The starting design is a 126-residue nanobody that sits against a mostly helical face of its target, region 4 of Sigma-70.

Target sequence: MTIDETRTFLKSYKSMANRVEYINNKMINVKSIRYDDAQRCSYGEPKTQNDYIIMKDEYLSQMQEIKDSIERLSSMTYRNILFYRYIECLSVYDIAEIMDYSPATVRTYILDAVKELSVIM

Starting nanobody: EVQLVESGGGLVQPGGSLRLSCAASGFTFSSKYYIHWVRRAPGKGEELVARISLFTGYTYYADSVKGRFTISADISKNTAYLQMNSLRVEDTAVYYCARSKLYVIIDNGVLGLDHWGQGTLVTVSS

Residues are numbered sequentially along each chain, not by an antibody scheme. All structures and binding changes here are computed predictions, not laboratory measurements.

In the nanobody's CDR1, Ser31 and Lys32 touch the target's Met121 and Met1, respectively. CDR2 faces an acidic stretch of the target (Asp57, Glu58, Glu65 and Asp68) and sets its own Phe55 against target Ile120 and Met121. In CDR3, Tyr103 lies against the target's first helix, while Ile105 reaches target Ser12, Met16 and Tyr59. Each mutant is made from the best design so far, called the working design, and compared with it.

## Position 56

Does Thr56Leu make the nanobody bind better? Yes, predicted binding goes up. Threonine hydrogen-bonds to target Glu65 and, through its backbone, to Arg72. Leucine rests against both, adds target Asp68, and trades those bonds for a backbone bond to Glu65. Nearby, binder Tyr34 gains a hydrogen bond to Glu65, while binder Phe55 and Leu102 each lose a contact. The larger side chain may cover this helix more fully. The edit is kept.

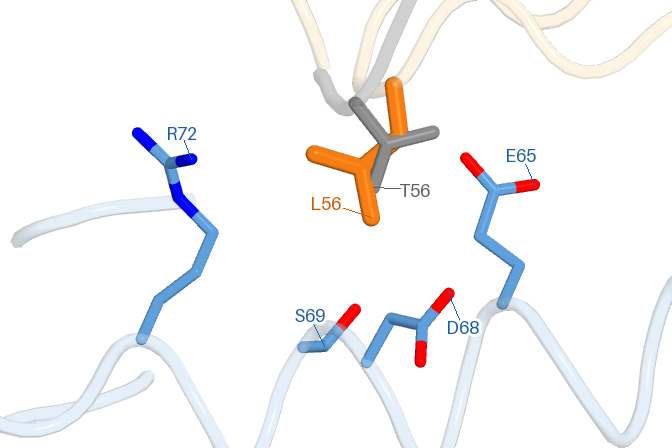
Thr56Leu, with the old side chain in gray, the new one in orange, and target Glu65, Asp68, Ser69 and Arg72 in blue. Here and below, any dashes link polar atoms that lie close in one sampled model; the description keeps to bonds found in a majority of the models.

## Position 58

Is Tyr58Lys an upgrade over the working design? Yes, it is a predicted upgrade. Tyrosine lies against target Gln64 and Glu65 and hydrogen-bonds to Asp68. Lysine concentrates on Asp68 and forms a salt bridge, suggesting that positive charge suits this acidic patch. The gain comes even though binder Tyr34 and Leu56 lose their hydrogen bonds to target Glu65. Lys58 is carried forward.

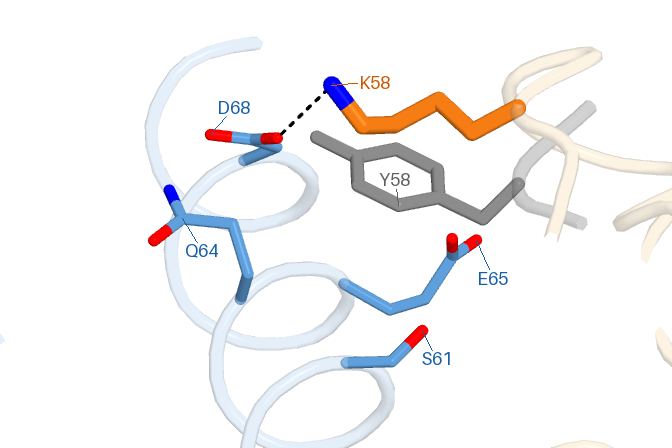
Tyr58Lys beside target Ser61, Gln64, Glu65 and Asp68.

## Positions 51 and 53

With Arg51Tyr + Ser53Tyr, does the nanobody hold on any differently? Yes, its predicted hold is far weaker. Arg51 makes a salt bridge with target Glu58 and a hydrogen bond to Ser61, while binder Ser53 bonds to target Glu65. The mutant has no reliable placement on the target. Two bulky rings may crowd this polar area, though the pair does not reveal each edit's share.

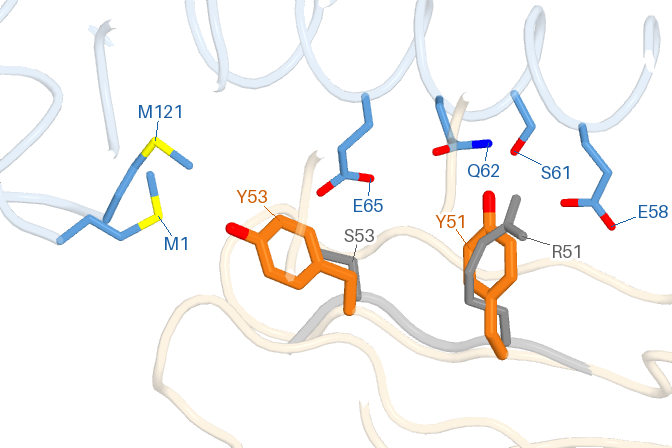
Arg51Tyr + Ser53Tyr laid onto the earlier pose, near target Glu58, Ser61, Gln62 and Glu65.

## Position 55

Is there any binding penalty from Phe55Lys? Yes, a large one is predicted. The phenylalanine ring nestles against target Ser69, Arg72, Ile120 and Met121, whereas the lysine mutant's contacts are uncertain. A positive charge probably fits poorly beside two hydrophobic residues and an arginine.

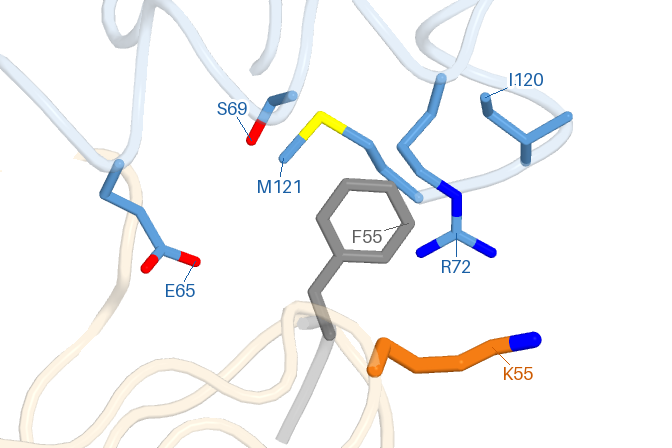
Phe55Lys overlaid on the earlier pose, with target Ser69, Arg72, Ile120 and Met121.

## Position 34

Does Tyr34Ala improve binding? No, the mutant is predicted to bind far worse. Tyr34 leans on target Glu65, and with alanine no dependable arrangement emerges. That modest contact hardly explains so large a loss, so the ring may also support the neighboring binder loops.

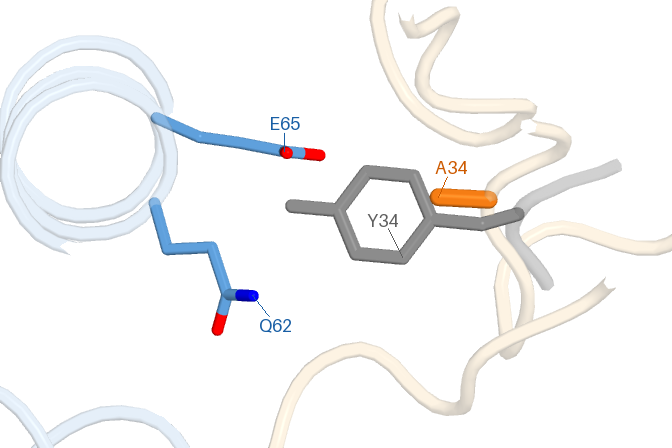
Tyr34Ala beside target Gln62 and Glu65.

## Positions 107 and 111

Is Asp107Tyr + Leu111Gly a step up from the working design? Yes, modelled binding improves. Tyr107 lies against target Tyr59, as the aspartate does, and position 111 has no lasting target contact before or after. Binder Asn108 and Gly109 gain backbone hydrogen bonds to target Glu58, and binder Ile106 settles against Gln62. Binder Asp63 also no longer sits close to the like charge of target Asp57. In exchange, binder Arg51 loses its salt bridge to Glu58, and Asn108 leaves target Met55.

An aromatic partner for Tyr59, a more flexible loop, or both may help CDR3 settle, but neither edit is tested alone. Both join the working design.

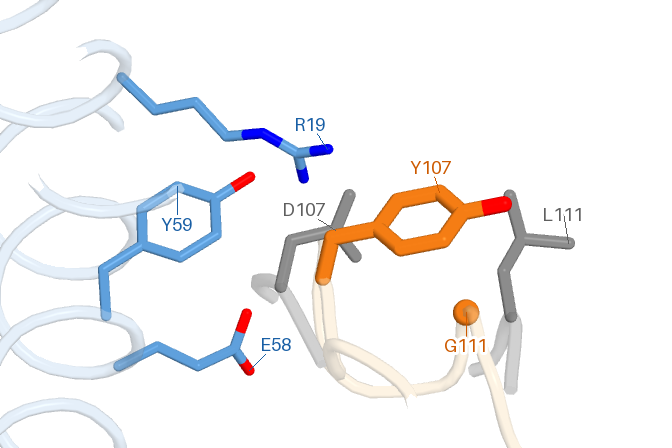
Asp107Tyr + Leu111Gly with target Arg19, Glu58 and Tyr59.

## Position 31

If we swap in Ser31Leu, does the grip change? Yes, the predicted grip weakens greatly. Serine touches target Met121 and hydrogen-bonds to its backbone. Leucine's side chain cannot make that bond and may be too large for the space, although the mutant's position is too uncertain to confirm this.

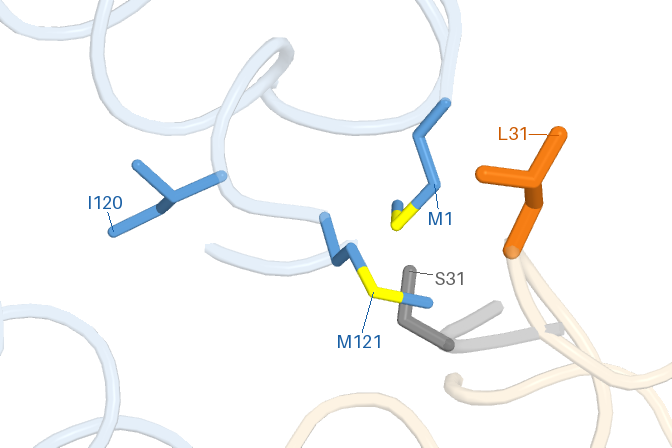
Ser31Leu near target Met1, Ile120 and Met121.

## Position 55 again

Does Phe55Ala carry a binding penalty? Yes, predicted binding falls. In the working design, the ring contacts target Ser69, Ile120 and Met121. Alanine only grazes target Glu65, Arg72 and Met121. The nanobody still docks, and its Lys58 gains packing against target Asp68, but this apparently cannot replace the lost hydrophobic contact. Phe55 stays.

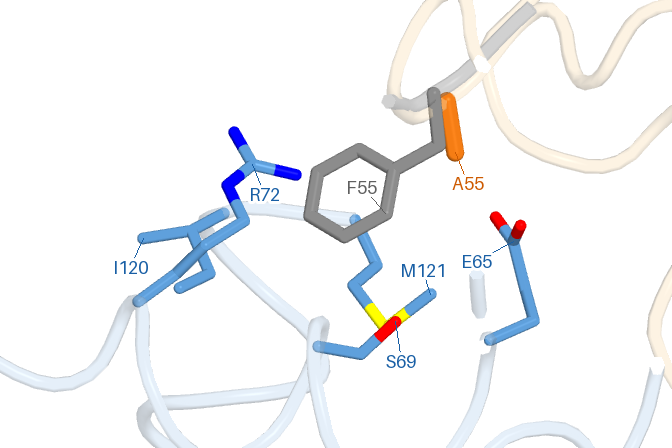
Phe55Ala with target Glu65, Ser69, Arg72, Ile120 and Met121.

## Position 51

Does Arg51Asn strengthen binding? No, computed binding drops sharply. Arg51 now has just its hydrogen bond to target Ser61, yet the asparagine mutant cannot be placed with confidence. Asparagine can form hydrogen bonds too, so arginine's reach or its charge near the acidic helix may be what matters.

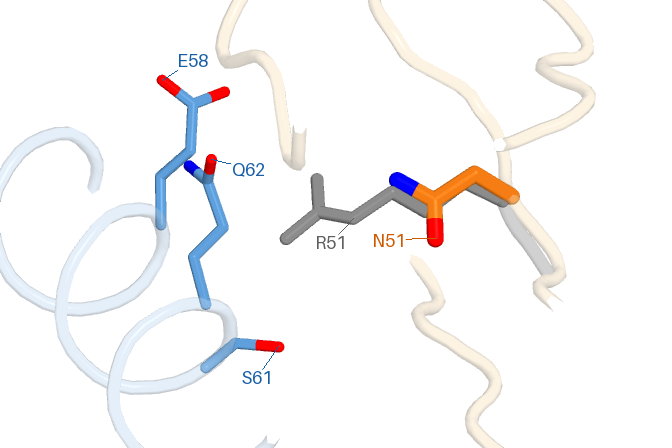
Arg51Asn laid onto the earlier pose, beside target Glu58, Ser61 and Gln62.

## A ring at position 51

Is Arg51Tyr on its own an upgrade? No, it is a steep predicted downgrade. The arginine that bonds to target Ser61 is gone, and no clear binding arrangement remains. Tyrosine offers size and a hydroxyl, but a rigid, neutral ring seems a poor substitute. In this working design, the loss needs no accompanying edit at binder Ser53.

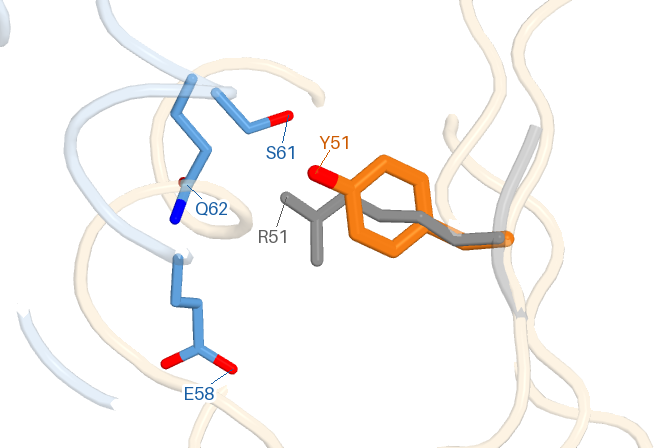
Arg51Tyr overlaid on the earlier pose, with target Glu58, Ser61 and Gln62.

## Positions 103 and 108

Does the nanobody hold on differently with Tyr103Lys + Asn108Leu? Yes, it is expected to lose much of its hold. Tyr103 fits against target Met1, Glu5, Thr8 and Phe9 and hydrogen-bonds to Glu5, while binder Asn108 makes a backbone bond to target Glu58. The mutant's contacts are unresolved. Losing the broad ring contact is a plausible cause, but the leucine may contribute.

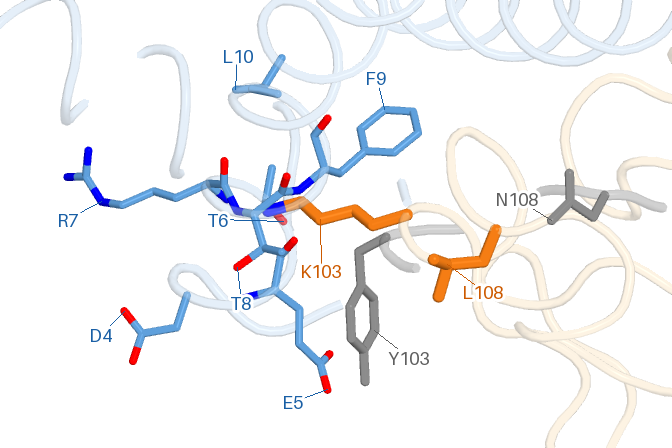
Tyr103Lys + Asn108Leu laid onto the earlier pose, with target residues Asp4 through Leu10.

## Positions 55 and 105

Is there a cost to Phe55Met + Ile105Gln? Yes, predicted binding suffers heavily. Phe55 covers the patch around target Ile120, and binder Ile105 touches target Ser12, Met16, Arg19 and Tyr59. The mutant yields no trustworthy complex. Replacing a ring with a flexible chain, and a hydrophobic side chain with a polar one, may loosen both sites, but the effects cannot be separated.

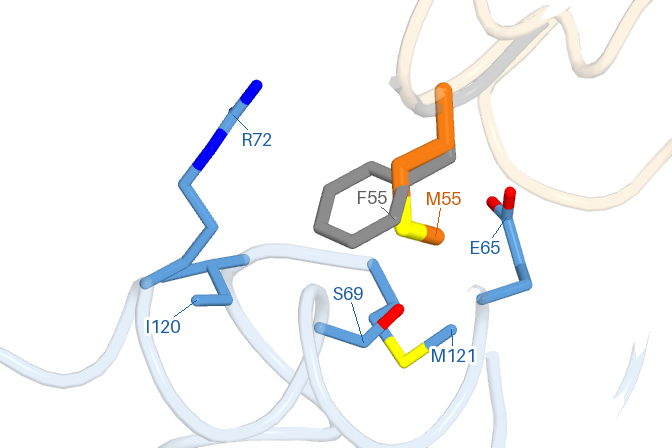
Phe55Met overlaid on the earlier pose, near target Ser69, Arg72, Ile120 and Met121.

## Positions 31 and 51

Does Ser31Gly + Arg51Glu make a better binder? No, modelled binding is far worse. Glycine removes the hydroxyl that bonds to the backbone of target Met121. Glutamate replaces the partner of target Ser61 and could repel nearby Glu58. With the docking uncertain, either edit or both could be responsible.

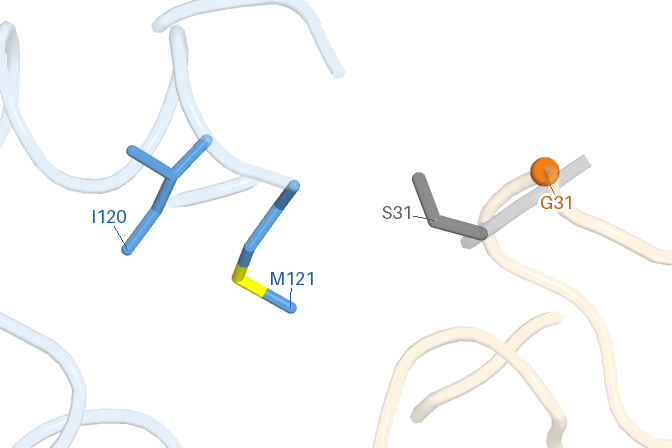
Ser31Gly laid onto the earlier pose, beside target Ile120 and Met121.

## A branched side chain at position 51

Is Arg51Ile an advance on the working design? No, it is a large predicted setback. Isoleucine's side chain cannot take over the hydrogen bond to target Ser61, and the mutant finds no convincing seat. This again suggests that the site prefers a long, positively charged hydrogen-bond donor.

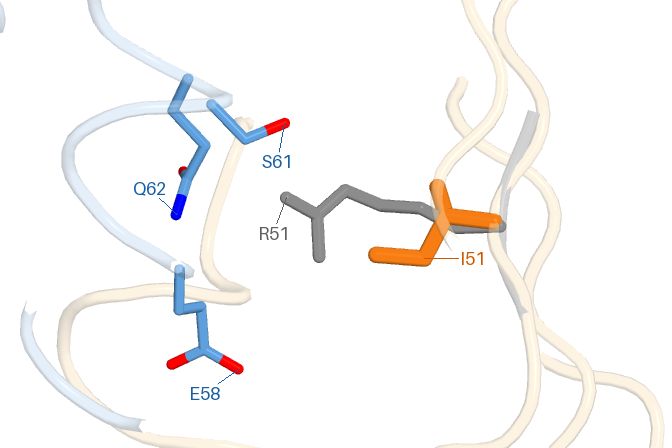
Arg51Ile overlaid on the earlier pose, with target Glu58, Ser61 and Gln62.

## Position 103

If we swap in Tyr103Phe, does the hold change? Yes, the computed hold is much weaker. Phenylalanine retains the ring that lies against target Met1, Thr8 and Phe9 and lacks only the hydroxyl. That points to the hydrogen bond with target Glu5 as important, though the mutant complex is too uncertain to show where the ring ends up.

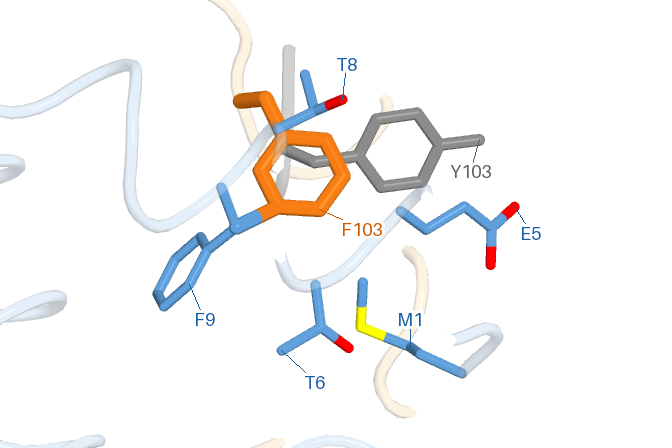
Tyr103Phe among target Met1, Glu5, Thr6, Thr8 and Phe9.

## Position 34 again

Is there any penalty from Tyr34Gln? Yes, the predicted penalty is severe. Tyr34 now only brushes target Gln62 and Glu65, and the glutamine mutant has no reliable placement, so contacts do not explain the result. Since both alanine and polar glutamine fare badly, the ring may help shape the nanobody's binding surface.

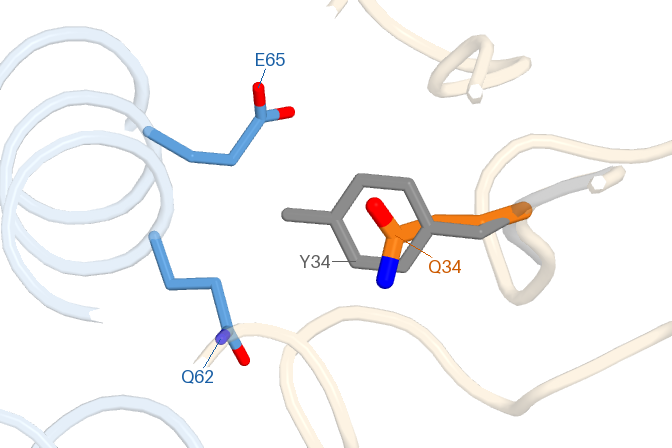
Tyr34Gln laid onto the earlier pose, near target Gln62 and Glu65.

## What the target favors

The best design overall carries Thr56Leu + Tyr58Lys + Asp107Tyr + Leu111Gly. It is predicted to bind far better than the start, with a confidently modelled interface.

Final nanobody: EVQLVESGGGLVQPGGSLRLSCAASGFTFSSKYYIHWVRRAPGKGEELVARISLFLGKTYYADSVKGRFTISADISKNTAYLQMNSLRVEDTAVYYCARSKLYVIIYNGVGGLDHWGQGTLVTVSS

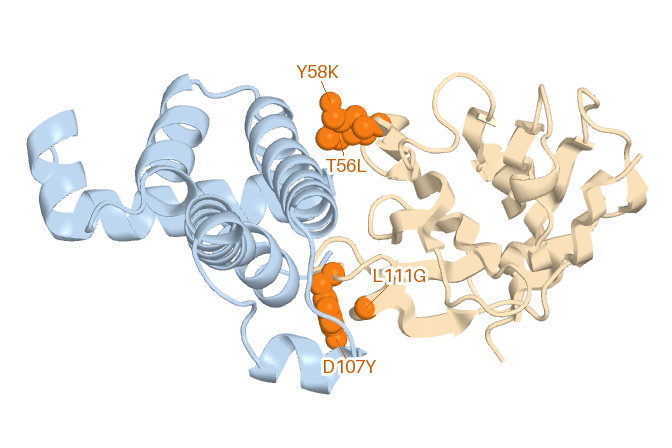
The whole final complex, with the target in pale blue, the binder in pale orange, and side chains that differ from the start as orange spheres.

Along the target's acidic helix, the predictions favor a binder with arginine at 51 reaching Ser61, leucine at 56 covering Glu65, Asp68 and Arg72, and lysine at 58 pairing with Asp68. At the target's C-terminal end, they favor phenylalanine at binder position 55 against Ile120 and Met121, and a small, hydrogen-bonding serine at 31. In CDR3, they favor tyrosine at 103, hydroxyl included, and Tyr107 together with Gly111, in a loop whose backbone bonds to target Glu58 and Gln62. Binder Ser53, Ile105 and Asn108 also sit in the interface, but they are edited only in pairs, so their individual needs remain open.

The predictions argue against shrinking or charging binder Phe55, adding bulk at Ser31, removing the hydroxyl of Tyr103, or giving up the length and positive charge of Arg51. They also favor keeping the binder's Tyr34, however lightly it touches the target.